The binder covered a patch on Aquabacterium ThiS, a thiamine biosynthesis protein, made up of a short helix, a neighbouring strand and the loop leaving the helix. The binder was a nanobody, numbered here sequentially along its chain, as is the target. All structures and binding outcomes were computed rather than measured.

Target sequence: MPASAGGRHPFTRQDHVMSHSDELTIHTDRGPLTLRAGSTLADAVDLVLAGTDRDPASVATAVNGGFVPRDARARHVLADGDAVLCFSPITGG

Starting nanobody: QVQLVESGGGLVQAGGSLRLSCAASGLTYVLRLMGWFRQAPGKEREFVAAITSGGGTNYADSVKGRFTISRDNSKNTQYLQMNSLKPEDTAVYYCAASDPYSRGRPNGFDYWGQGTQVTVSS

The two are predicted to dock like this:
């Protein structure tokens, strides 16, 4: 099906087999979180760290085992079922 | 100067519902993160719920499925719908919010309201 952006490909959201909402679930250290479709890793980090003593700038992040640098979080669009980990890298002795 | 004002607290029987509101004033921009905390007598303040400007939400396990946080960015207002209330939900509820430019605050929140009392009787 054609997409409408920049081309002649109009389509509706009903052309895709999706869940019955524009929500997605990610899996984190704080358990599953519900986000809206189009949410980014930056959104997820804000939510995971809310109410904790950790700063988004002080953590490293991985999505499905792949490191995502801090400056890419706002552009990293999440998908339903993604595993998001926030951690502090430790240089061991 | 950003000011947060809570409303909607009160006394309710167990099983009942309340809706808290928090209006932010003194700003011309959309707050990045908004949320609710609560503190029962003799206990530490605990996280209840948070919502991003894009609508993503997180809830404490103790309130999942019963509480719903929402926000209206055009009014700089957030809401906490509290259903199926239990006596253990009795606490002072605090509205919280962060700037888009928050710089290293540990809990991610720069502004706090004065709190509104919620009392759930059995």
């Amino acid at each position: 099906m054609p997409a409408s952006a920049g081309g002649r490909h109009p389509f509706t959201r009903q052309d895709h087999v999706m869940s019955h909402s524009d929500e997605l679930t990610i899996h984190t250290d704080r358990g599953p979180l519900t986000l809206r479709a189009g949410s980014t890793l930056a959104d997820a980090v804000d939510l995971v760290l809310a109410g904790t003593d950790r700063d988004p700038a002080s953590v490293a992040t991985a999505v499905n085992g792949g490191f995502v640098p801090r400056d890419a979080r706002a552009r990293h669009v999440l998908a339903d079922g993604d595993a998001v980990l926030c951690f502090s890298p430790i240089t061991g002795g | 100067q950003v000011q947060l004002v809570e409303s909607g607290g009160g006394l309710v029987q167990a099983g009942g519902s309340l809706r808290l509101s928090c209006a932010a004033s003194g700003l011309t921009y959309v707050l990045r993160l908004m949320g609710w905390f609560r503190q029962a007598p003799g206990k530490e303040r605990e996280f209840v719920a948070a919502i991003t400007s894009g609508g993503g939400t997180n809830y404490a396990d103790s309130v999942k499925g019963r509480f719903t946080i929402s926000r209206d960015n055009s009014k700089n207002t957030q809401y906490l719908q509290m259903n199926s209330l239990k006596p253990e939900d009795t606490a002072v509820y605090y509205c919280a919010a962060s700037d888009p430019y928050s710089r290293g605050r540990p809990n991610g929140f720069d502004y706090w309201g004065q709190g509104t009392q919620v009392t759930v009787s059995s």

At the start, binder Arg32 in CDR1 formed a salt bridge with target Asp46. In CDR2, binder Thr52 and Asn58 rested on target Leu47, with Asn58 also hydrogen bonding to its backbone and contacting target Leu33. The binder's framework residues Phe37 and Phe47 together covered target Ala50 and Gly51. Backbone hydrogen bonds joined binder Thr57 to target Thr34, and Asn107 in CDR3 to target Gly51 and Thr52.

## Trial 1: S53R/G104R

Binder Ser53 had no consistent partner, and Gly104 grazed target Asp55. The S53R/G104R form was predicted to grip the target more tightly than the start, and became the current lead. Arg53 found no partner and Arg104 only brushed Asp55, although binder Leu33 now settled against target Asp46. Extra positive charge may have suited this acidic stretch, but neither replacement was tested alone.

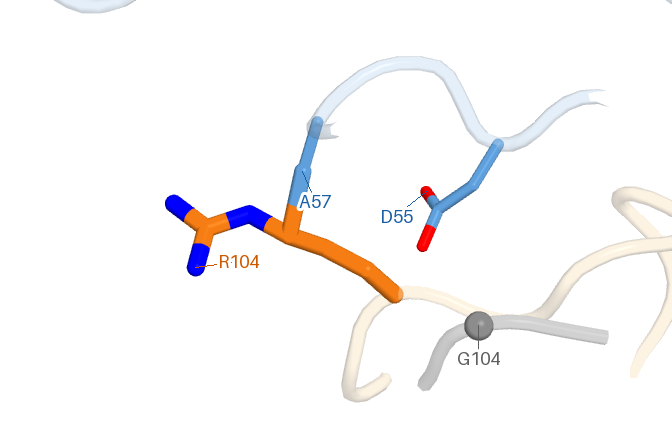
G104R beside target Asp55 and Ala57, with the old side chain gray, the new one orange and target residues blue. Throughout, dashed lines are the polar contacts of just the one model drawn; the discussion ignores those that don't recur across predictions.

## Trial 2: G54A/P106K/N107G

Binder Gly54 lightly touched target Arg36, while Pro106 and Asn107 skimmed the loop around target Thr52 and Asp53. Carrying these replacements, the binder formed a stronger predicted interaction and took over as the current lead. Ala54 brushed target Arg36 and Ser39, Lys106 had no lasting contact, and Gly107 just reached target Thr52. These sparse contacts did not explain the gain.

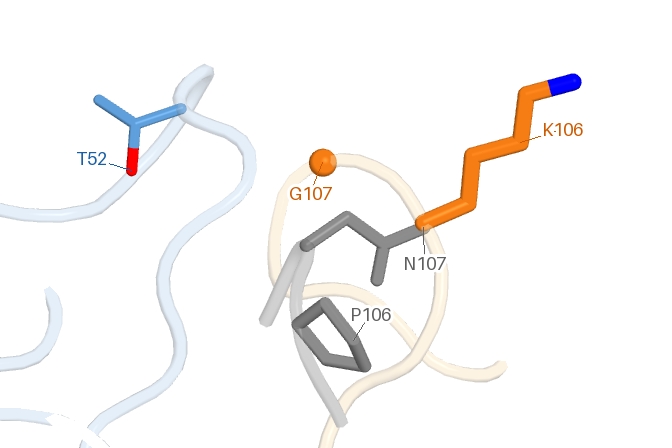
N107G and P106K with target Thr52.

## Trial 3: I51V/G55A/G107F

Binder Ile51, Gly55 and Gly107 made faint contact with target Leu47, Arg36 and Thr52, respectively. Predicted affinity after the replacements stood below that of the current lead. Yet Val51 kept its light touch, Ala55 leaned on target Arg36, and Phe107 lay against target Gly51 and Thr52, with a backbone hydrogen bond to Gly51. More contact did not mean a better design, and the cause of the loss was unclear.

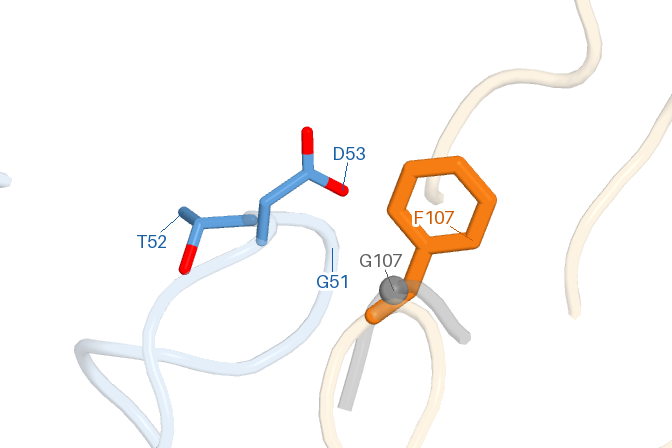
G107F with target Gly51, Thr52 and Asp53.

## Trial 4: A50F/R104H

Binder Ala50 grazed target Leu47 and Ala50, and binder Arg104 grazed target Asp55 and Pro56. Once A50F/R104H was made, the modelled interaction was severely undermined. No reliable arrangement of the complex emerged. A phenyl ring may not have fitted where alanine faced the helix, though losing the arginine's charge could also have mattered.

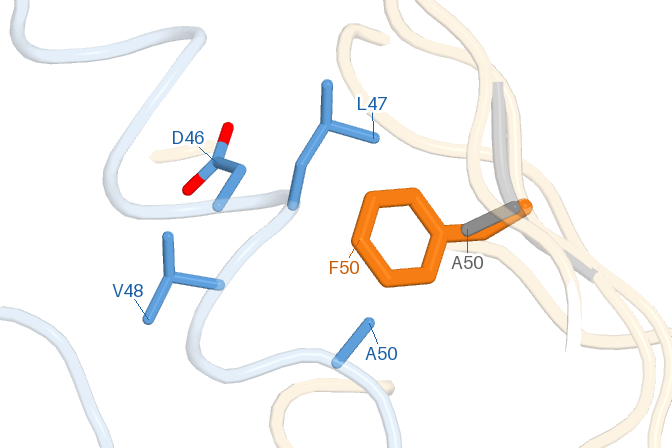
A50F with target Asp46, Leu47, Val48 and Ala50.

## Trial 5: A50K/I51V/G55P

In CDR2, Ala50 and Ile51 sat at the edge of target Leu47, and Gly55 at the edge of target Arg36. This mutant was classed as strongly affinity-reducing in the prediction. It could not be placed on the target with confidence. Burying lysine beside a leucine and constraining a glycine-rich turn with proline were both plausible costs.

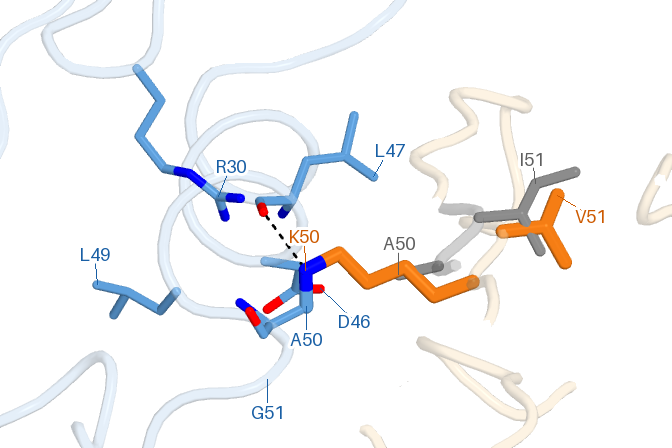
A50K and I51V with target residues including Asp46, Leu47 and Ala50.

## Trial 6: R103E/R104Y/G107R

In CDR3, Arg103 had no regular partner, Arg104 brushed target Asp55 and Pro56, and Gly107 brushed target Thr52. This form was predicted to grip about as tightly as the current lead, which was retained. Glu103 stayed free, Tyr104 skimmed target Pro56 and Ala57, and Arg107 skimmed target Thr52, Asp53 and Asp55. Trading one set of marginal contacts for another apparently changed little.

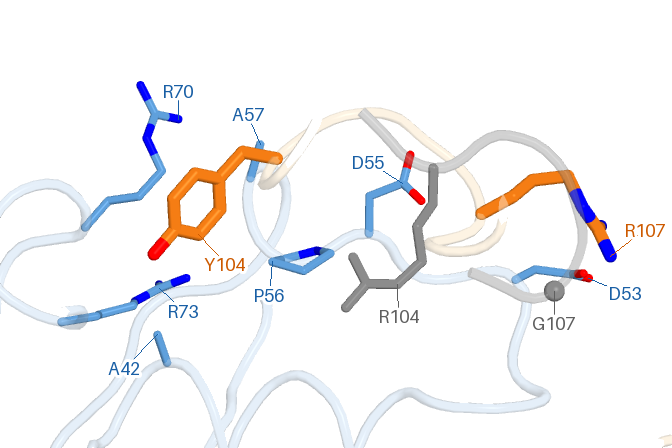
G107R and R104Y with target residues including Asp53, Asp55, Pro56 and Ala57.

## Trial 7: L33K/R104K

Binder Leu33 rested against target Asp46, while Arg104 lay just within reach of target Asp55 and Pro56. With both lysines, the binder formed a far weaker predicted interaction than the current lead. There was no trustworthy structure to inspect. Lysine beside an aspartate looks attractive, but position 33 may have needed leucine's compact, nonpolar shape more than a charge.

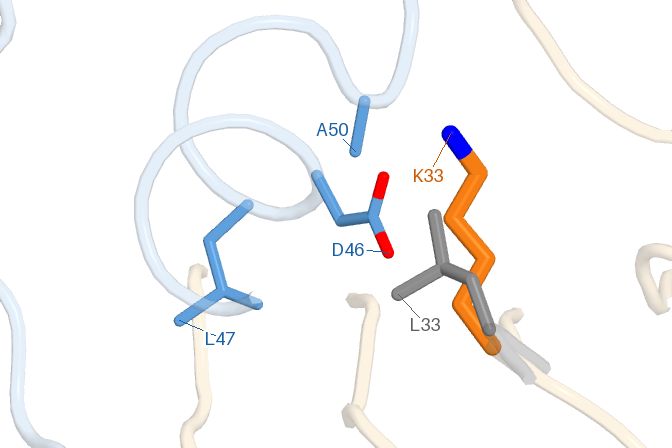
L33K with target Asp46, Leu47 and Ala50.

## Trial 8: A54N/G56Y

Binder Ala54 lightly touched target Arg36 and Ser39, and Gly56 lay loosely along target Thr34, Leu35, Arg36 and Leu47. Computed affinity after A54N/G56Y fell far below that of the current lead. The binding geometry was left uncertain. A tyrosine could have crowded the strand or distorted a turn that relied on glycine, although Asn54 may have shared the blame.

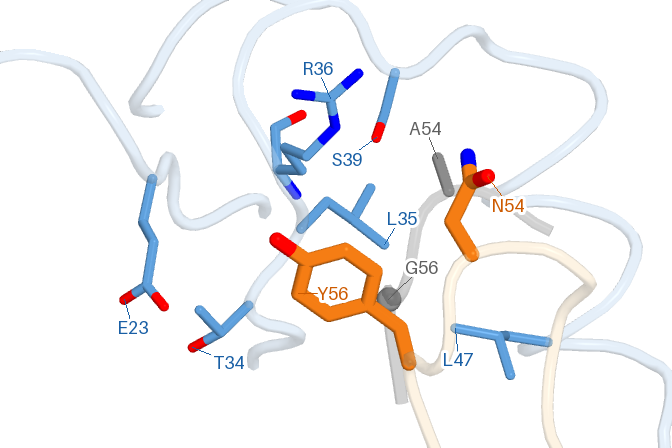
G56Y and A54N with target residues including Thr34, Arg36, Ser39 and Leu47.

## Trial 9: R32Q/G107N

Binder Arg32 held the salt bridge to target Asp46, and Gly107 grazed target Thr52. Once both were replaced, the predicted interaction was weakened. Gln32 hydrogen bonded to target Asp43 and Asp46, while Asn107 sat against target Gly51 and made backbone hydrogen bonds to it and Thr52. These neutral bonds probably failed to make up for the lost charge pair.

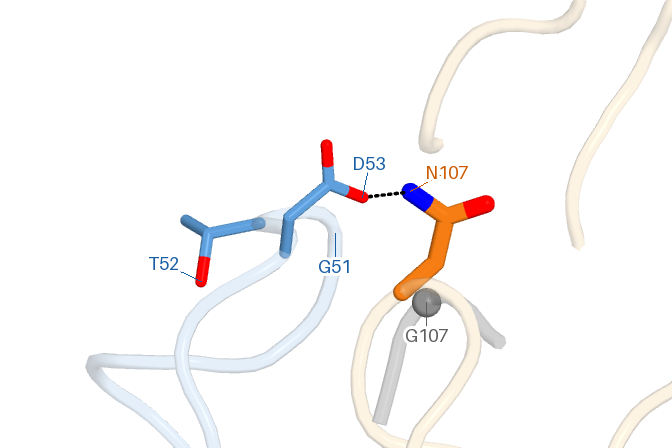
G107N with target Gly51, Thr52 and Asp53.

## Trial 10: A50I/T52S/G56R

Binder Thr52 pressed on target Asp43 and Leu47. Binder Ala50 and Gly56 brushed that same leucine, with Gly56 also near target Arg36. The prediction put this mutant in the strongly affinity-reducing class, and it gave no dependable complex. Likely liabilities included added bulk at two small positions, a lost methyl group at 52, and an arginine facing another arginine.

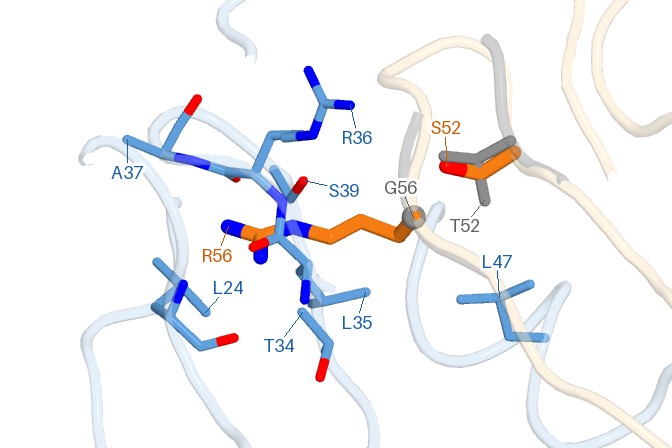
G56R and T52S with target residues including Thr34, Arg36 and Leu47.

## Trial 11: R32K/N58V/G107D

Binder Arg32 paired with target Asp46, and Gly107 skimmed target Thr52. Binder Asn58 lay on target Leu33 and Leu47, hydrogen bonding to the latter's backbone. This form was expected to grip much less tightly than the current lead. Lys32 kept the salt bridge, and Val58 contacted both leucines and target Arg30 but lost the hydrogen bond. Asp107 bonded to the backbone of target Gly51, bringing negative charge to an acidic loop. The missing bond and that charge were reasonable suspects.

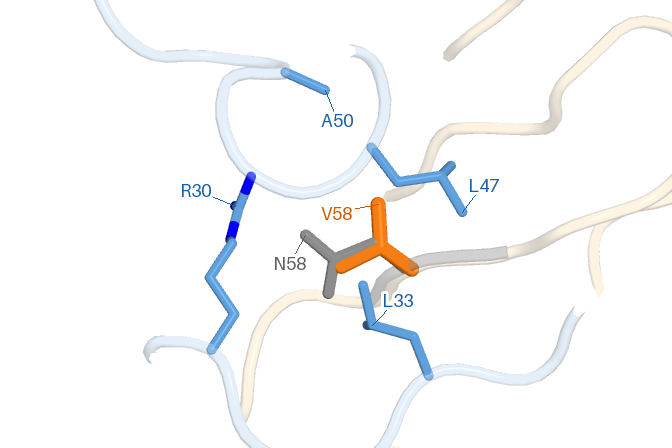
N58V with target Arg30, Leu33, Leu47 and Ala50.

## Trial 12: L33F/G108Q

Binder Leu33 leaned on target Asp46, and Gly108 just reached target Thr52. Carrying L33F/G108Q, the binder made a much weaker modelled interaction than the current lead. Phe33 spread across target Asp46, Leu47 and Ala50, while Gln108 grazed target Pro56. The contacts offered no clear explanation, though either larger side chain could have disturbed the fit of the loops.

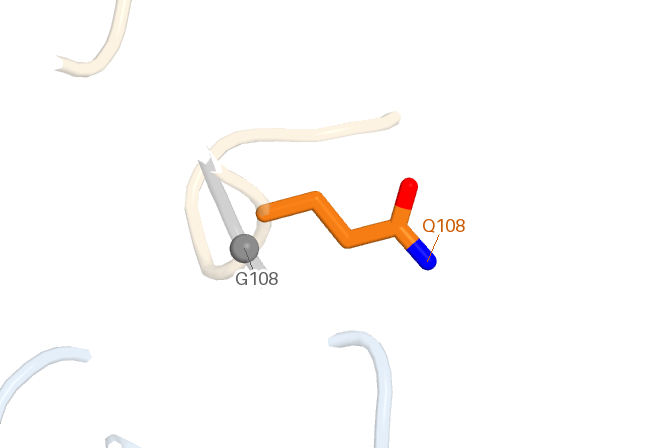
G108Q, with no target residue close enough to be drawn.

## Trial 13: A54D/F109T

Binder Ala54 brushed target Arg36 and Ser39, and Phe109 brushed target Ala50 and Gly51. Predicted affinity after these replacements stood well below that of the current lead. No convincing placement was found. Asp54 might have been repelled by nearby target Asp43, or removing the aromatic ring might have left CDR3 poorly supported.

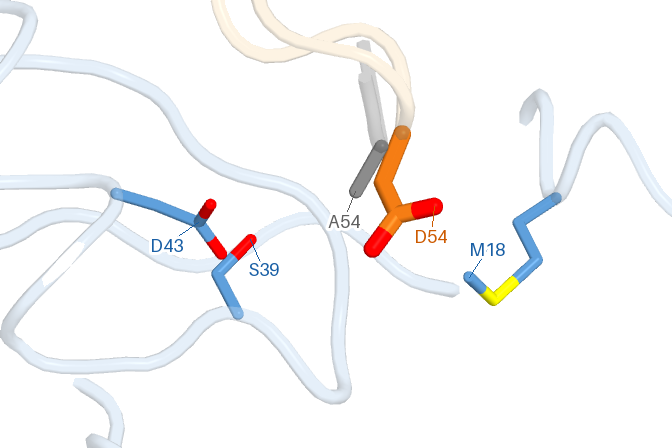
A54D with target Met18, Ser39 and Asp43.

## Trial 14: L33Y/R103W

Binder Leu33 sat against target Asp46, whereas Arg103 had no stable contact. Once the two aromatics were introduced, the computed interaction was badly undermined. The binder's position could not be established. As with lysine and phenylalanine, the result suggested a snug site for leucine at 33, although each of those trials also carried a second replacement.

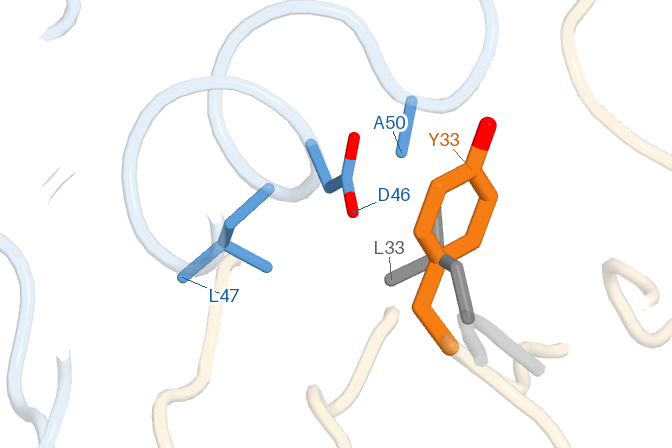
L33Y with target Asp46, Leu47 and Ala50.

## Trial 15: T52V/G107K

Binder Thr52 rested on target Asp43 and Leu47, and binder Gly107 lightly touched target Thr52. This mutant was predicted to be affinity-enhancing and became the current lead.

The binder shifted on the target. Val52 kept threonine's partners, with a methyl in place of the hydroxyl, which plausibly suited the leucine better. Lys107 lay against target Gly51, bonded to it backbone to backbone, and formed a salt bridge with target Asp53. Binder Arg104 now also formed one with target Asp55. The paired charges probably helped, but their share could not be separated from the valine's.

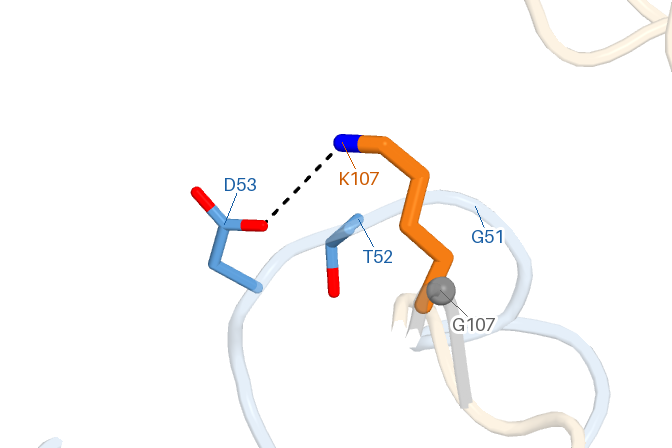
G107K with target Gly51, Thr52 and Asp53.

## Trial 16: I51Y/R104K/K107L

Binder Ile51 grazed target Leu47, while Arg104 and Lys107 paired with target Asp55 and Asp53. This form was predicted to grip less tightly than the current lead. Tyr51 remained peripheral, Lys104 lost steady contact, and Leu107 kept the Gly51 contacts but had only a backbone hydrogen bond to Asp53. As the binder moved, its Arg32 gained a salt bridge to target Asp43 and a bond to the backbone of target Ala42, and its Gly108 a backbone bond to target Thr52. Losing the CDR3 salt bridges seemingly outweighed these additions.

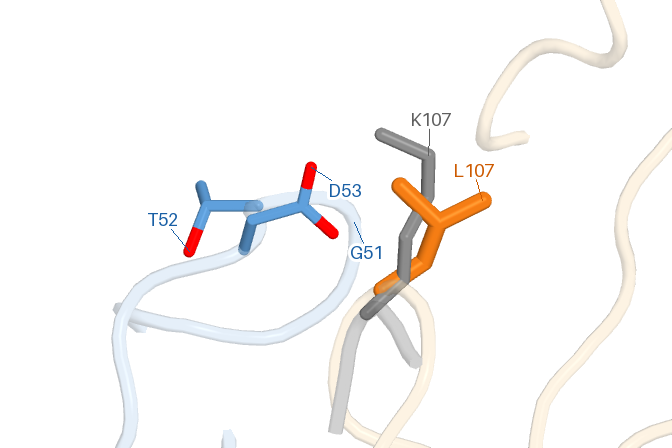
K107L with target Gly51, Thr52 and Asp53.

## Trial 17: I51A/T57R

Binder Ile51 and Thr57 both brushed target Leu47, with Thr57 also skimming target Leu33 and Thr34. Modelled affinity after I51A/T57R stood far below that of the current lead. Ala51 kept a faint contact, Arg57 came close to target Arg36, and binder Lys107 lost its salt bridge to target Asp53. Repulsion between the arginines was a likely cause, and trimming Ile51 may also have loosened CDR2.

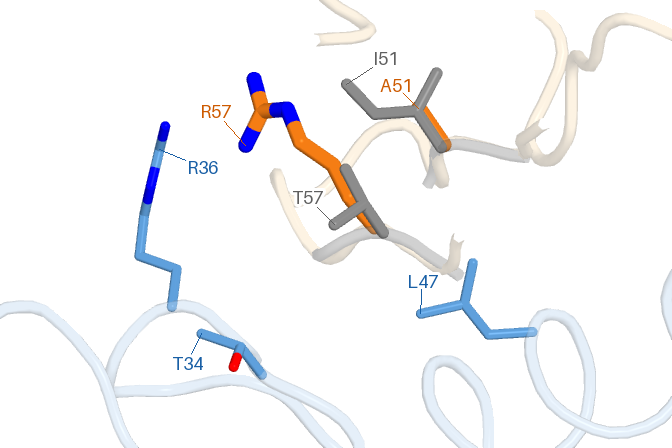
T57R and I51A with target Thr34, Arg36 and Leu47.

## Trial 18: R32Y/G55W

Binder Arg32 bridged to target Asp46, and Gly55 just touched target Arg36. Once R32Y/G55W was made, the predicted interaction was greatly weakened. No credible bound structure resulted. Tyrosine could not supply arginine's charge, and tryptophan may have been too large for the CDR2 turn.

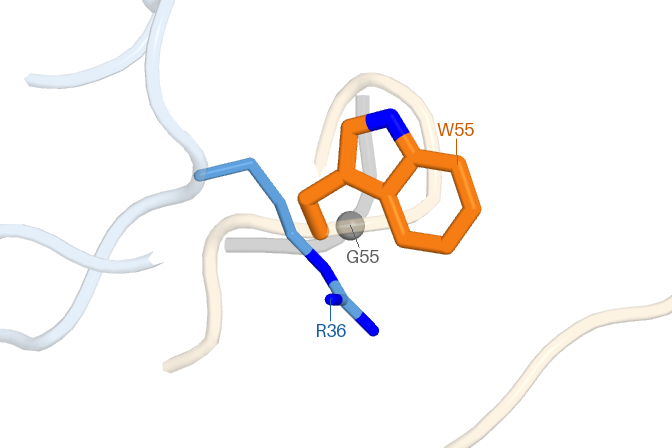
G55W with target Arg36.

## What the target wants from a binder

The best design came from trial 15 and was predicted to bind far better than the start, with moderate confidence in its modelled interface. Relative to the start, it carried T52V/S53R/G54A/G104R/P106K/N107K.

Final nanobody: QVQLVESGGGLVQAGGSLRLSCAASGLTYVLRLMGWFRQAPGKEREFVAAIVRAGGTNYADSVKGRFTISRDNSKNTQYLQMNSLKPEDTAVYYCAASDPYSRRRKKGFDYWGQGTQVTVSS

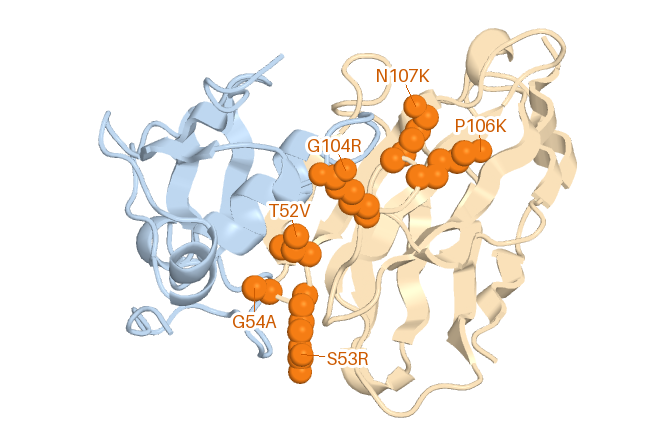
The final complex, with the target pale blue, the binder pale orange and side chains that differ from the start as orange spheres.

The predictions favored a close-fitting nonpolar centre bordered by positive charges. Binder Val52 and Asn58 covered target Leu47, with the asparagine also bonding to its backbone. Binder Leu33 lay on target Asp46, and binder Phe37, Phe47 and Phe109 enclosed target Ala50 and Gly51. Around them, binder Arg32, Lys107 and Arg104 paired with target Asp46, Asp53 and Asp55, respectively.

The predictions disfavored variants that gave up those salt bridges, replaced binder Leu33, Asn58 or Phe109, enlarged the small binder residues at 50 and 54 to 56, or brought an arginine up against target Arg36. Backbone hydrogen bonds from binder position 107 were no guarantee, since they appeared in both better and worse designs. Because every trial combined replacements, these preferences remain inferences about individual positions.